# Mutating a nanobody against thioredoxin

Target, thioredoxin: MAKAFTDSNFQTEVLSNDKLTIVDFWAEWCGPCRAIGPVIDELSKEYEGKVNIGKVNVDENPQVSMNYGITSIPAILFIKNGQVVDKLVGAQPKGNFVKKIEAHLN

Starting nanobody: QVQLVESGGGMVQPGGSLRLSCAASGFSISNNYMSWVRRAPGKGPEWVSTINPDGSTKSYADSVKGRFTISRDNAKNTLYLQMNSLKPEDTALYYCATWLEEGDYYEYHWGQGTQVTVSS

Backbone model:
């Protein structure tokens, strides 16, 4: 299962992580966000040990969401060395996530 | 037409108090997490406080804990922020905000804001 990233653990789990990190911003009431959830969970298993993959609930973690300027969800950030290197917005097929991940794994 | 209208701002001296209100129209706040966000001069938005739909869970930025209290009255479709022990650093435009459905995605919506100025 994908990790839960929170206002309290984001520094240690994401910003201090030396791996590419994928952050899925979602909320319980957001249908399209919840449709992406299983895809993110699959990717978390497939890339275990290679890519750090987790989710931020925007209702429960408004600080992280605000700090990254998330004003539209679903939104997925690709973070490397503490910096956003790519972004996907809206519901996407799994292949699009794989393309983005592979582009940044180098 | 969805609207969020903040009020209750003004000028106060350090140590003073203000109570902000946010009137929502065009939707019911009863099922929404509601937030206060502020923007100080020359700075980007800063999260202040969030309250869950039934009001049982409230959270605050460290900078305002113990001084600010968020509350809601779902029957009046209104959100509140009680601000006590105000500091010059609290000077900002204060917005009421929530997530609302926009077609196939959700957008964070803000009102016009209400100005709070804390100075001697």
């Amino acid at each position: 299962m994908a990790k839960a990233f929170t206002d309290s653990n984001f520094q240690t789990e994401v910003l201090s992580n030396d791996k590419l990190t994928i952050v899925d911003f979602w909320a319980e009431w957001c249908g399209p966000c919840r449709a992406i959830g299983p895809v993110i969970d699959e990717l978390s298993k497939e890339y275990e040990g290679k890519v750090n993959i987790g989710k931020v609930n925007v209702d429960e973690n408004p600080q992280v969401s605000m700090n990254y300027g998330i004003t539209s969800i679903p939104a997925i950030l690709f973070i490397k060395n503490g910096q956003v290197v790519d972004k996907l917005v809206g519901a996407q097929p799994k292949g699009n996530f794989v393309k983005k991940i592979e582009a940044h794994l180098n | 037409q969805v609207q969020l209208v903040e009020s209750g701002g003004g000028m106060v001296q350090p140590g003073g108090s203000l109570r902000l209100s946010c009137a929502a129209s065009g939707f019911s706040i009863s099922n929404n997490y509601m937030s206060w966000v502020r923007r100080a001069p020359g700075k980007g938005p800063e999260w202040v406080s969030t309250i869950n739909p039934d009001g049982s869970t409230k959270s605050y930025a460290d900078s305002v804990k113990g001084r600010f209290t968020i509350s809601r009255d779902n029957a009046k479709n209104t959100l509140y922020l009680q601000m006590n022990s105000l500091k010059p650093e609290d000077t900002a435009l204060y917005y009421c905000a929530t997530w609302l459905e926009e077609g196939d995605y959700y957008e964070y919506h803000w009102g016009q804001g209400t100005q709070v100025t804390v100075s001697s």

All structures and outcomes here were computed by a predictive model, not measured in an assay.

## Trial 1: Trp99 to Asn and Tyr106 to Val

The variant with Trp99 to Asn and Tyr106 to Val, both in the binder's CDR3 loop (numbered sequentially along the chain), showed a large predicted loss in affinity. Trp99 had rested against the target's Trp29, Val58 and Ile70 through Ile73. Tyr106 had contacted target Trp29, Cys30 and Ile73 and hydrogen-bonded to the Trp29 backbone. Without both rings the binder could not be placed reliably, and the starting design remained the current lead.

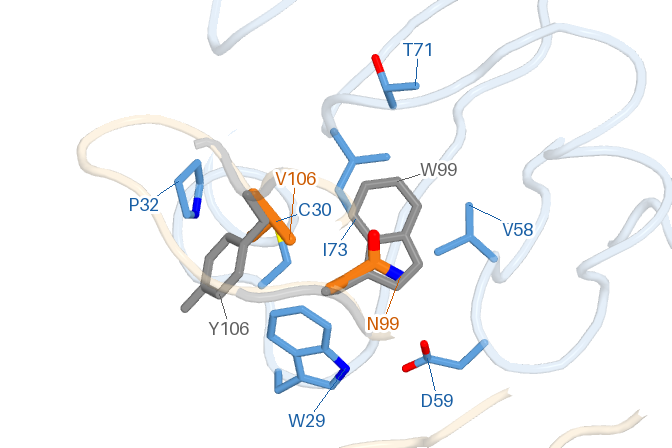
Trp99 to Asn and Tyr106 to Val, old side chains gray and new ones orange, with target residues including Trp29, Val58 and Ile73 in blue. Each close-up shows one of several predicted models, with close polar atoms joined by dashes; only those that persist from model to model count as bonds in the text.

## Trial 2: Tyr106 to Met

With Tyr106 to Met in place, the binder was predicted to outbind the current lead, and replaced it. Methionine gave up the hydrogen bond to target Trp29 but kept the packing against Trp29, Cys30 and Ile73 and the main-chain bond to Ile73. The binder's Trp110 also shifted from target Met66 to Thr71. A flexible, nonpolar side chain may have fitted this hydrophobic patch better than the ring.

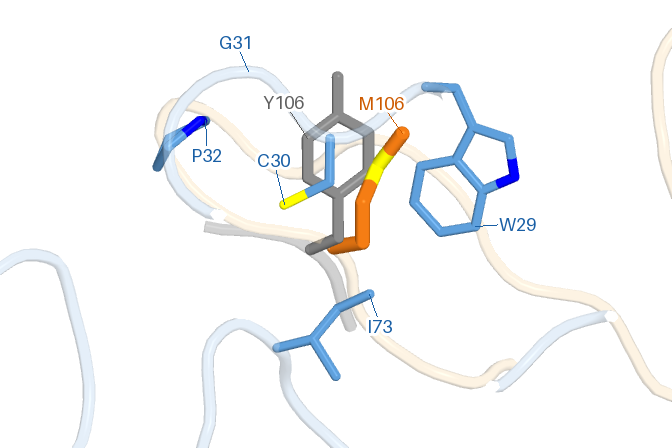
Tyr106 to Met beside target Trp29, Cys30 and Ile73.

## Trial 3: Trp99 to Asp and Met106 to Tyr

For Trp99 to Asp with Met106 to Tyr, the computed verdict was a large loss. The binder adopted a different pose, with Asp99 forming salt bridges to target Arg34 and Lys55, and Tyr106 lying against target Ala4, Trp26 and Lys55. Since the starting design had also carried Tyr106, the displacement pointed to Asp99.

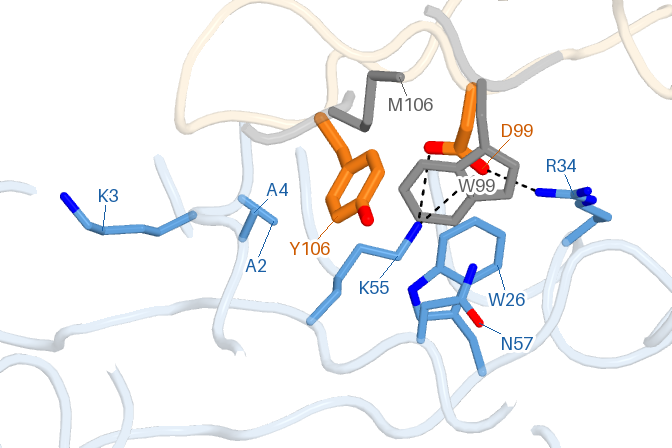
Trp99 to Asp and Met106 to Tyr, with the old binder laid onto the new pose, near target Trp26, Arg34 and Lys55.

## Trial 4: Tyr33 to Arg and Tyr108 to Trp

The variant combining Tyr33 to Arg in CDR1 with Tyr108 to Trp in CDR3 lost predicted affinity. Tyr33 had leaned on target Asp59; arginine added a salt bridge there and reached target Trp29. Trp108 preserved the tyrosine's contacts with target Met66 and Thr71. In the binder's framework, Pro45 and Trp47 gained backbone hydrogen bonds to target Gln63, although Trp47 stopped packing against it. These contacts did not explain the loss, and neither mutation could be singled out.

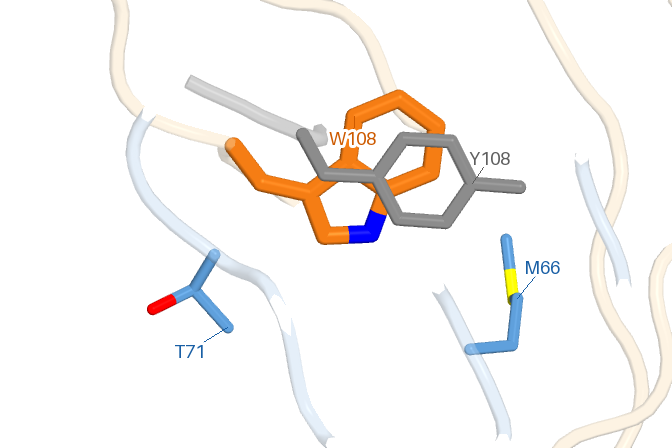
Tyr108 to Trp beside target Met66 and Thr71.

## Trial 5: Trp99 to Val

With Trp99 to Val in place, the binder was predicted to fall far short of the current lead. Tryptophan had spanned target Val58 and Ile70 through Ile73, whereas the valine variant had no dependable pose. Hydrophobic character alone was apparently insufficient in so short a side chain.

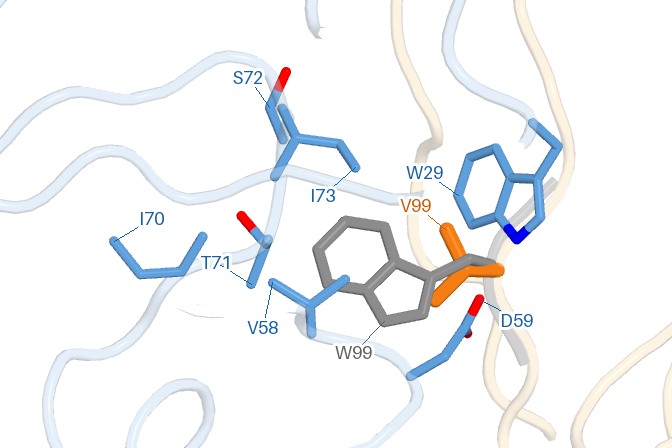
Trp99 to Val, laid onto the earlier pose, near target Val58, Ile70 and Ile73.

## Trial 6: Tyr105 to His

For Tyr105 to His in CDR3, the computed verdict was a gain. Tyrosine had only grazed target Ser72, Ile73 and Pro74, and the smaller, more polar histidine did the same while also brushing Pro32. Such faint contacts offered no clear explanation. The current lead now carried His105 and Met106.

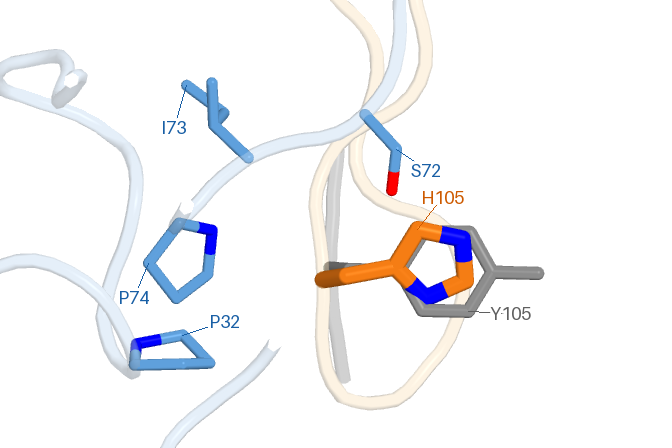
Tyr105 to His near target Pro32, Ser72, Ile73 and Pro74.

## Trial 7: Tyr108 to Leu

The Tyr108 to Leu variant showed a loss in modelled affinity. Leucine retained both the packing against target Thr71 and the main-chain hydrogen bond to it, so no missing contact accounted for the result. The flat ring may simply have covered this surface more closely than a branched chain could.

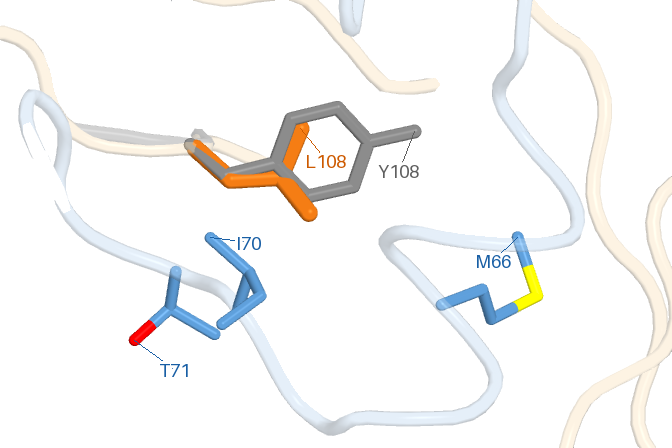
Tyr108 to Leu beside target Met66, Ile70 and Thr71.

## Trial 8: Tyr33 to Leu

With Tyr33 to Leu in place, the binder was expected to bind far more weakly than the current lead. Tyr33 had lain against target Asp59 and Glu60, and after the mutation no convincing complex emerged. A ring tipped with a hydroxyl plausibly suited this acidic edge better than a wholly nonpolar side chain.

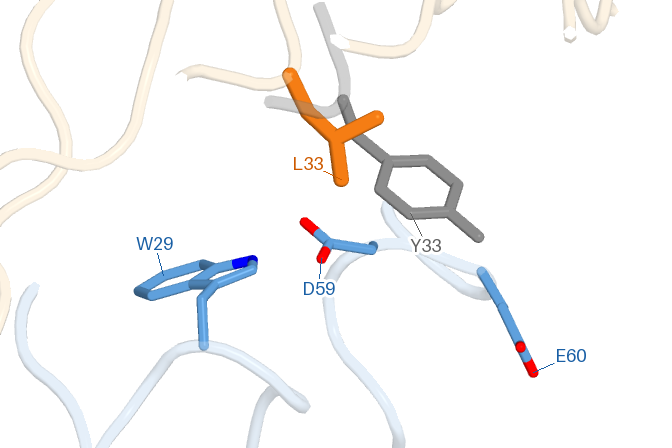
Tyr33 to Leu with target Trp29, Asp59 and Glu60.

## Trial 9: Trp99 to Asn

For Trp99 to Asn alone, the predicted verdict was a large loss. The binder's position became uncertain, as in the first trial, but now without any mutation at position 106. A small polar amide presumably could not replace the indole's broad contact with target Val58 and Ile70 through Ile73.

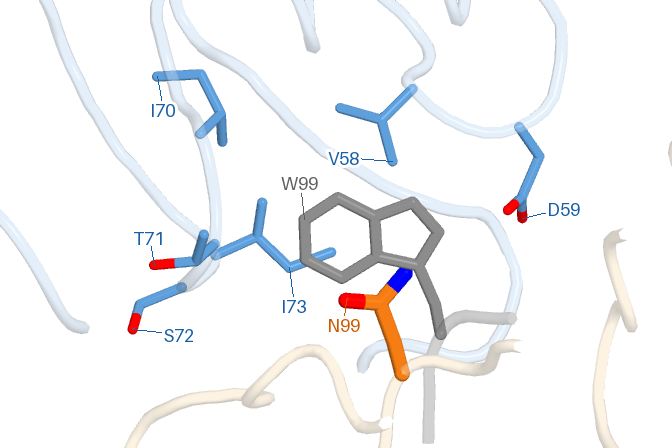
Trp99 to Asn with target Val58, Ile70 and Ile73.

## Trial 10: Trp99 to Tyr

The Trp99 to Tyr variant lost predicted affinity. Tyrosine still met target Val58 and Ile73, but exchanged packing along Ile70, Thr71 and Ser72 for a hydrogen bond to the Ile70 backbone. The binder's Tyr33 and Trp47 also lost touch with target Glu60 and Met66, respectively. The new bond seemed not to repay the lost surface.

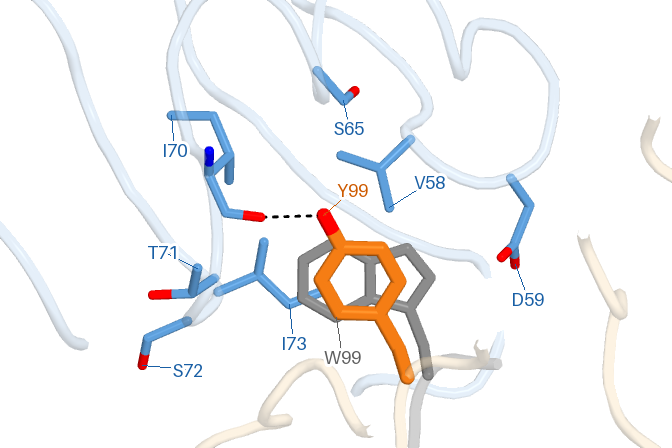
Trp99 to Tyr among target Val58, Ser65, Ile70 and Ile73.

## Trial 11: Trp99 to Phe

With Trp99 to Phe in place, the binder was predicted to underperform the current lead by a wide margin. Phenylalanine kept contact with target Val58, Thr71 and Ile73 but not Ile70 or Ser72. It had neither tryptophan's breadth nor tyrosine's hydrogen-bonding hydroxyl, which may explain why it fared worse than both.

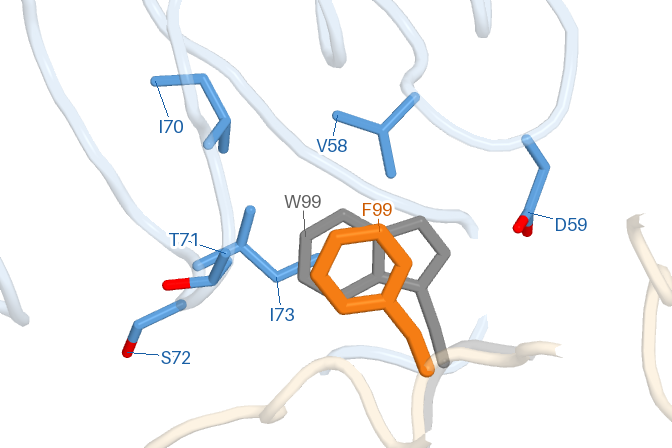
Trp99 to Phe among target Val58 and Ile70 through Ile73.

## Trial 12: Trp99 to Tyr and Asp104 to Leu

For Trp99 to Tyr with Asp104 to Leu, also in CDR3, the computed verdict was a large loss. Tyr99 made the same contacts as in trial 10, while binder residue 104 merely skimmed target Pro32 before and after. The drop exceeded that for Tyr99 alone, suggesting that Leu104 added a cost that its contacts did not reveal.

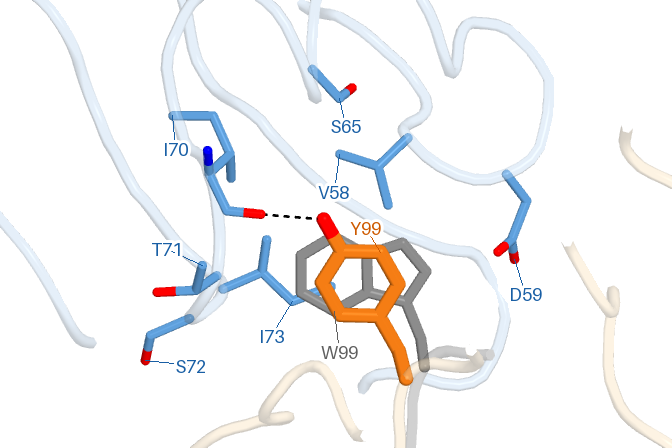
Trp99 to Tyr with target Val58, Ile70 and Ile73.

## Trial 13: Glu107 to Leu

The variant with Glu107 to Leu in CDR3 showed lower computed affinity. Both side chains sat against target Ser72, but the binder's Trp47 lost its contact with target Met66. Glutamate, which can accept a hydrogen bond, may have been the better neighbor for a serine hydroxyl.

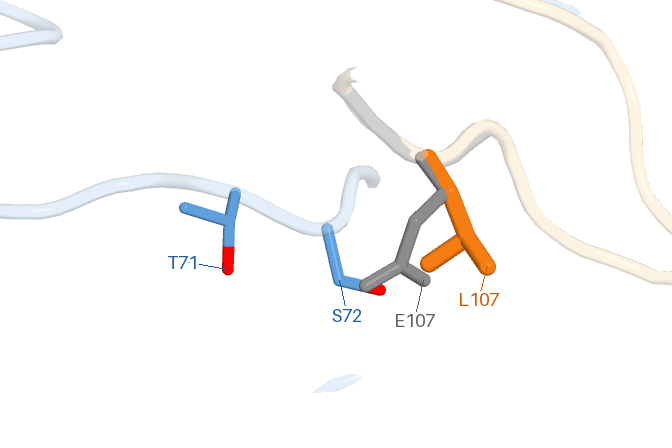
Glu107 to Leu beside target Thr71 and Ser72.

## Trial 14: Trp99 to Gly

With Trp99 to Gly in place, the binder trailed far behind the current lead in predicted affinity. No side chain remained to cover target Val58 and Ile70 through Ile73, and no trustworthy pose was found. Glycine probably left a cavity and may also have loosened the loop.

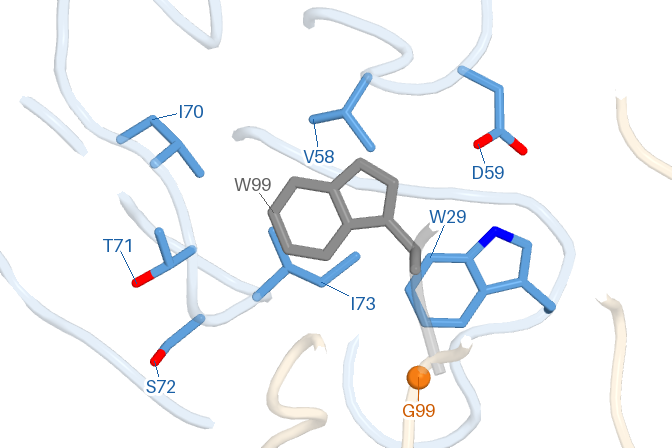
Trp99 to Gly with target Trp29, Val58 and Ile73.

## Trial 15: Trp99 to Asp

For Trp99 to Asp alone, the predicted verdict was a large loss. Unlike in trial 3, the binder settled into no clear alternative pose. Occupying the tryptophan's site beside target Val58, Ile70 and Ile73 would likely have meant burying a charge among nonpolar side chains.

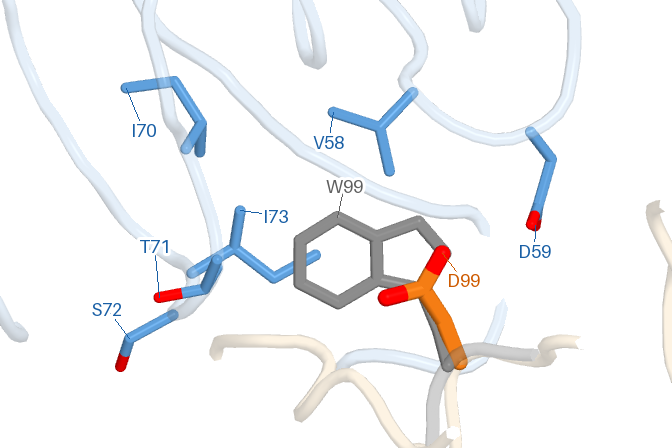
Trp99 to Asp, laid onto the earlier pose, near target Val58, Asp59 and Ile73.

## Trial 16: Glu101 to Tyr and Met106 to Leu

The variant with Glu101 to Tyr and Met106 to Leu, both in CDR3, gained predicted affinity and became the current lead. Glu101 had made no lasting contact, whereas Tyr101 packed against target Trp29 and hydrogen-bonded to the backbone of Trp29 and Gly31. Leu106 kept methionine's contacts with target Trp29, Cys30 and Ile73, and the binder's Trp99 regained contact with target Trp29. Tyrosine's combination of ring packing and hydrogen bonding offered a plausible explanation, but neither mutation was tested alone.

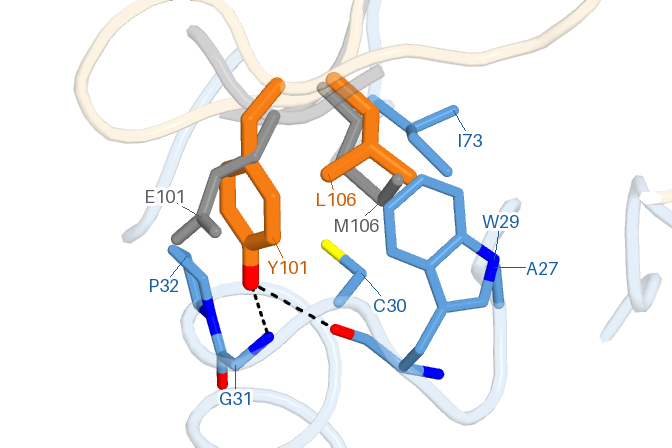
Glu101 to Tyr and Met106 to Leu around target Trp29, Cys30, Gly31 and Ile73.

## Trial 17: Asp104 to Leu and Tyr108 to Pro

With Asp104 to Leu and Tyr108 to Pro in place, the binder was predicted to bind much less well than the current lead. Binder residue 104 still only grazed target Pro32. Proline, which has no backbone amide hydrogen, stayed against target Thr71 but lost the main-chain bond to it and the contact with Met66. The binder's Trp99 and Trp110 also parted from Thr71, and its Trp47 from target Gln63. Broken backbone pairing was a likely contributor, though Leu104 may have shared the blame.

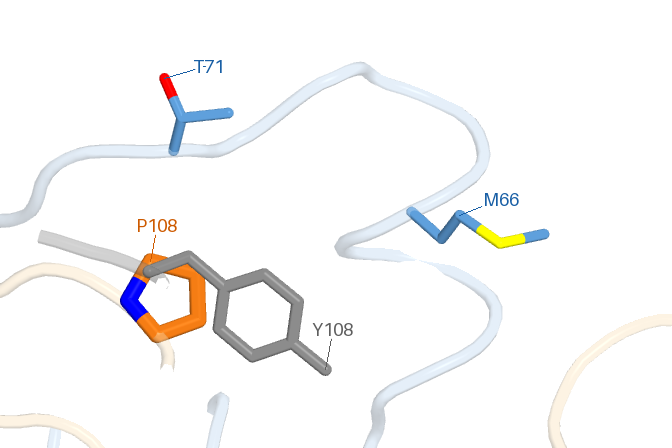
Tyr108 to Pro beside target Met66 and Thr71.

## Trial 18: Thr50 to Tyr and Tyr108 to Pro

For Thr50 to Tyr in CDR2 with Tyr108 to Pro, the computed verdict was a large loss. Thr50 had lightly touched target Asp59 and Pro62, and Tyr108 had engaged target Met66 and Thr71. The variant could not be positioned with confidence, so possible crowding by the new ring could not be separated from the proline's effect.

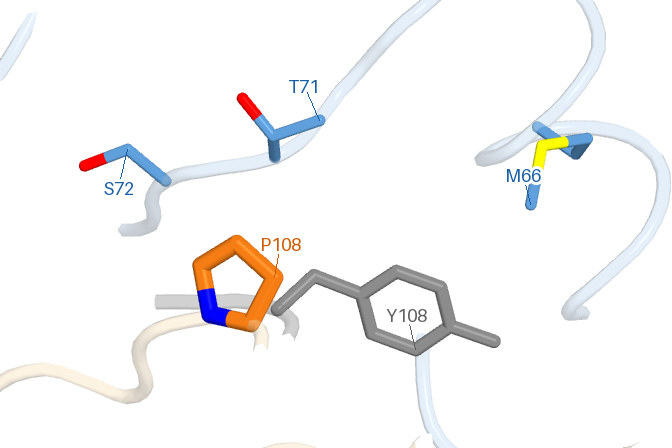
Tyr108 to Pro, laid onto the earlier pose, near target Met66, Thr71 and Ser72.

## The final design

The best design came from trial 16 and carried Glu101 to Tyr, Tyr105 to His and Tyr106 to Leu, the last by way of methionine. Its interface was modelled with confidence, and it was predicted to bind far better than the starting nanobody.

Final sequence: QVQLVESGGGMVQPGGSLRLSCAASGFSISNNYMSWVRRAPGKGPEWVSTINPDGSTKSYADSVKGRFTISRDNAKNTLYLQMNSLKPEDTALYYCATWLYEGDHLEYHWGQGTQVTVSS

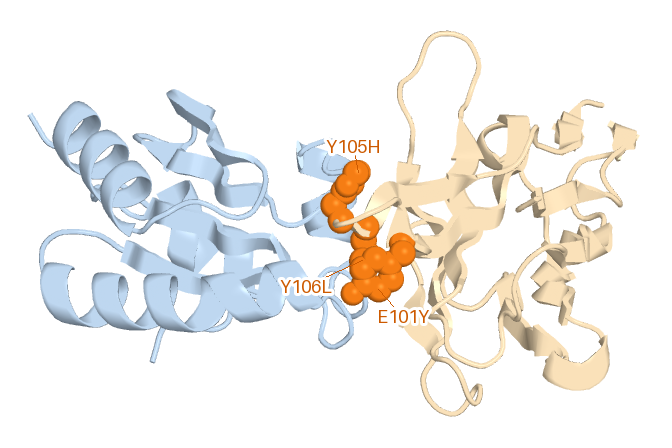
The final complex, with thioredoxin pale blue, the binder pale orange and the side chains that differ from the start as orange spheres.

## What thioredoxin wants from a binder

Above all, the predictions favored tryptophan at binder position 99, spread across target Val58 and the loop from Ile70 to Ile73. Around target Trp29, they favored a nonpolar chain at binder position 106, either methionine or, better, leucine paired with Tyr101. Main-chain hydrogen bonds joined binder residues 106 and 108 to target Ile73 and Thr71, while framework Val37, Pro45 and Trp47 covered the target helix at Met66.

Elsewhere in the binder, the predictions preferred tyrosine at 33 and 108, histidine at 105 and glutamate at 107. They disfavored leucine at 33, 107 or 108, the combinations containing Leu104 or Pro108, and every replacement tried for Trp99, even the aromatic ones.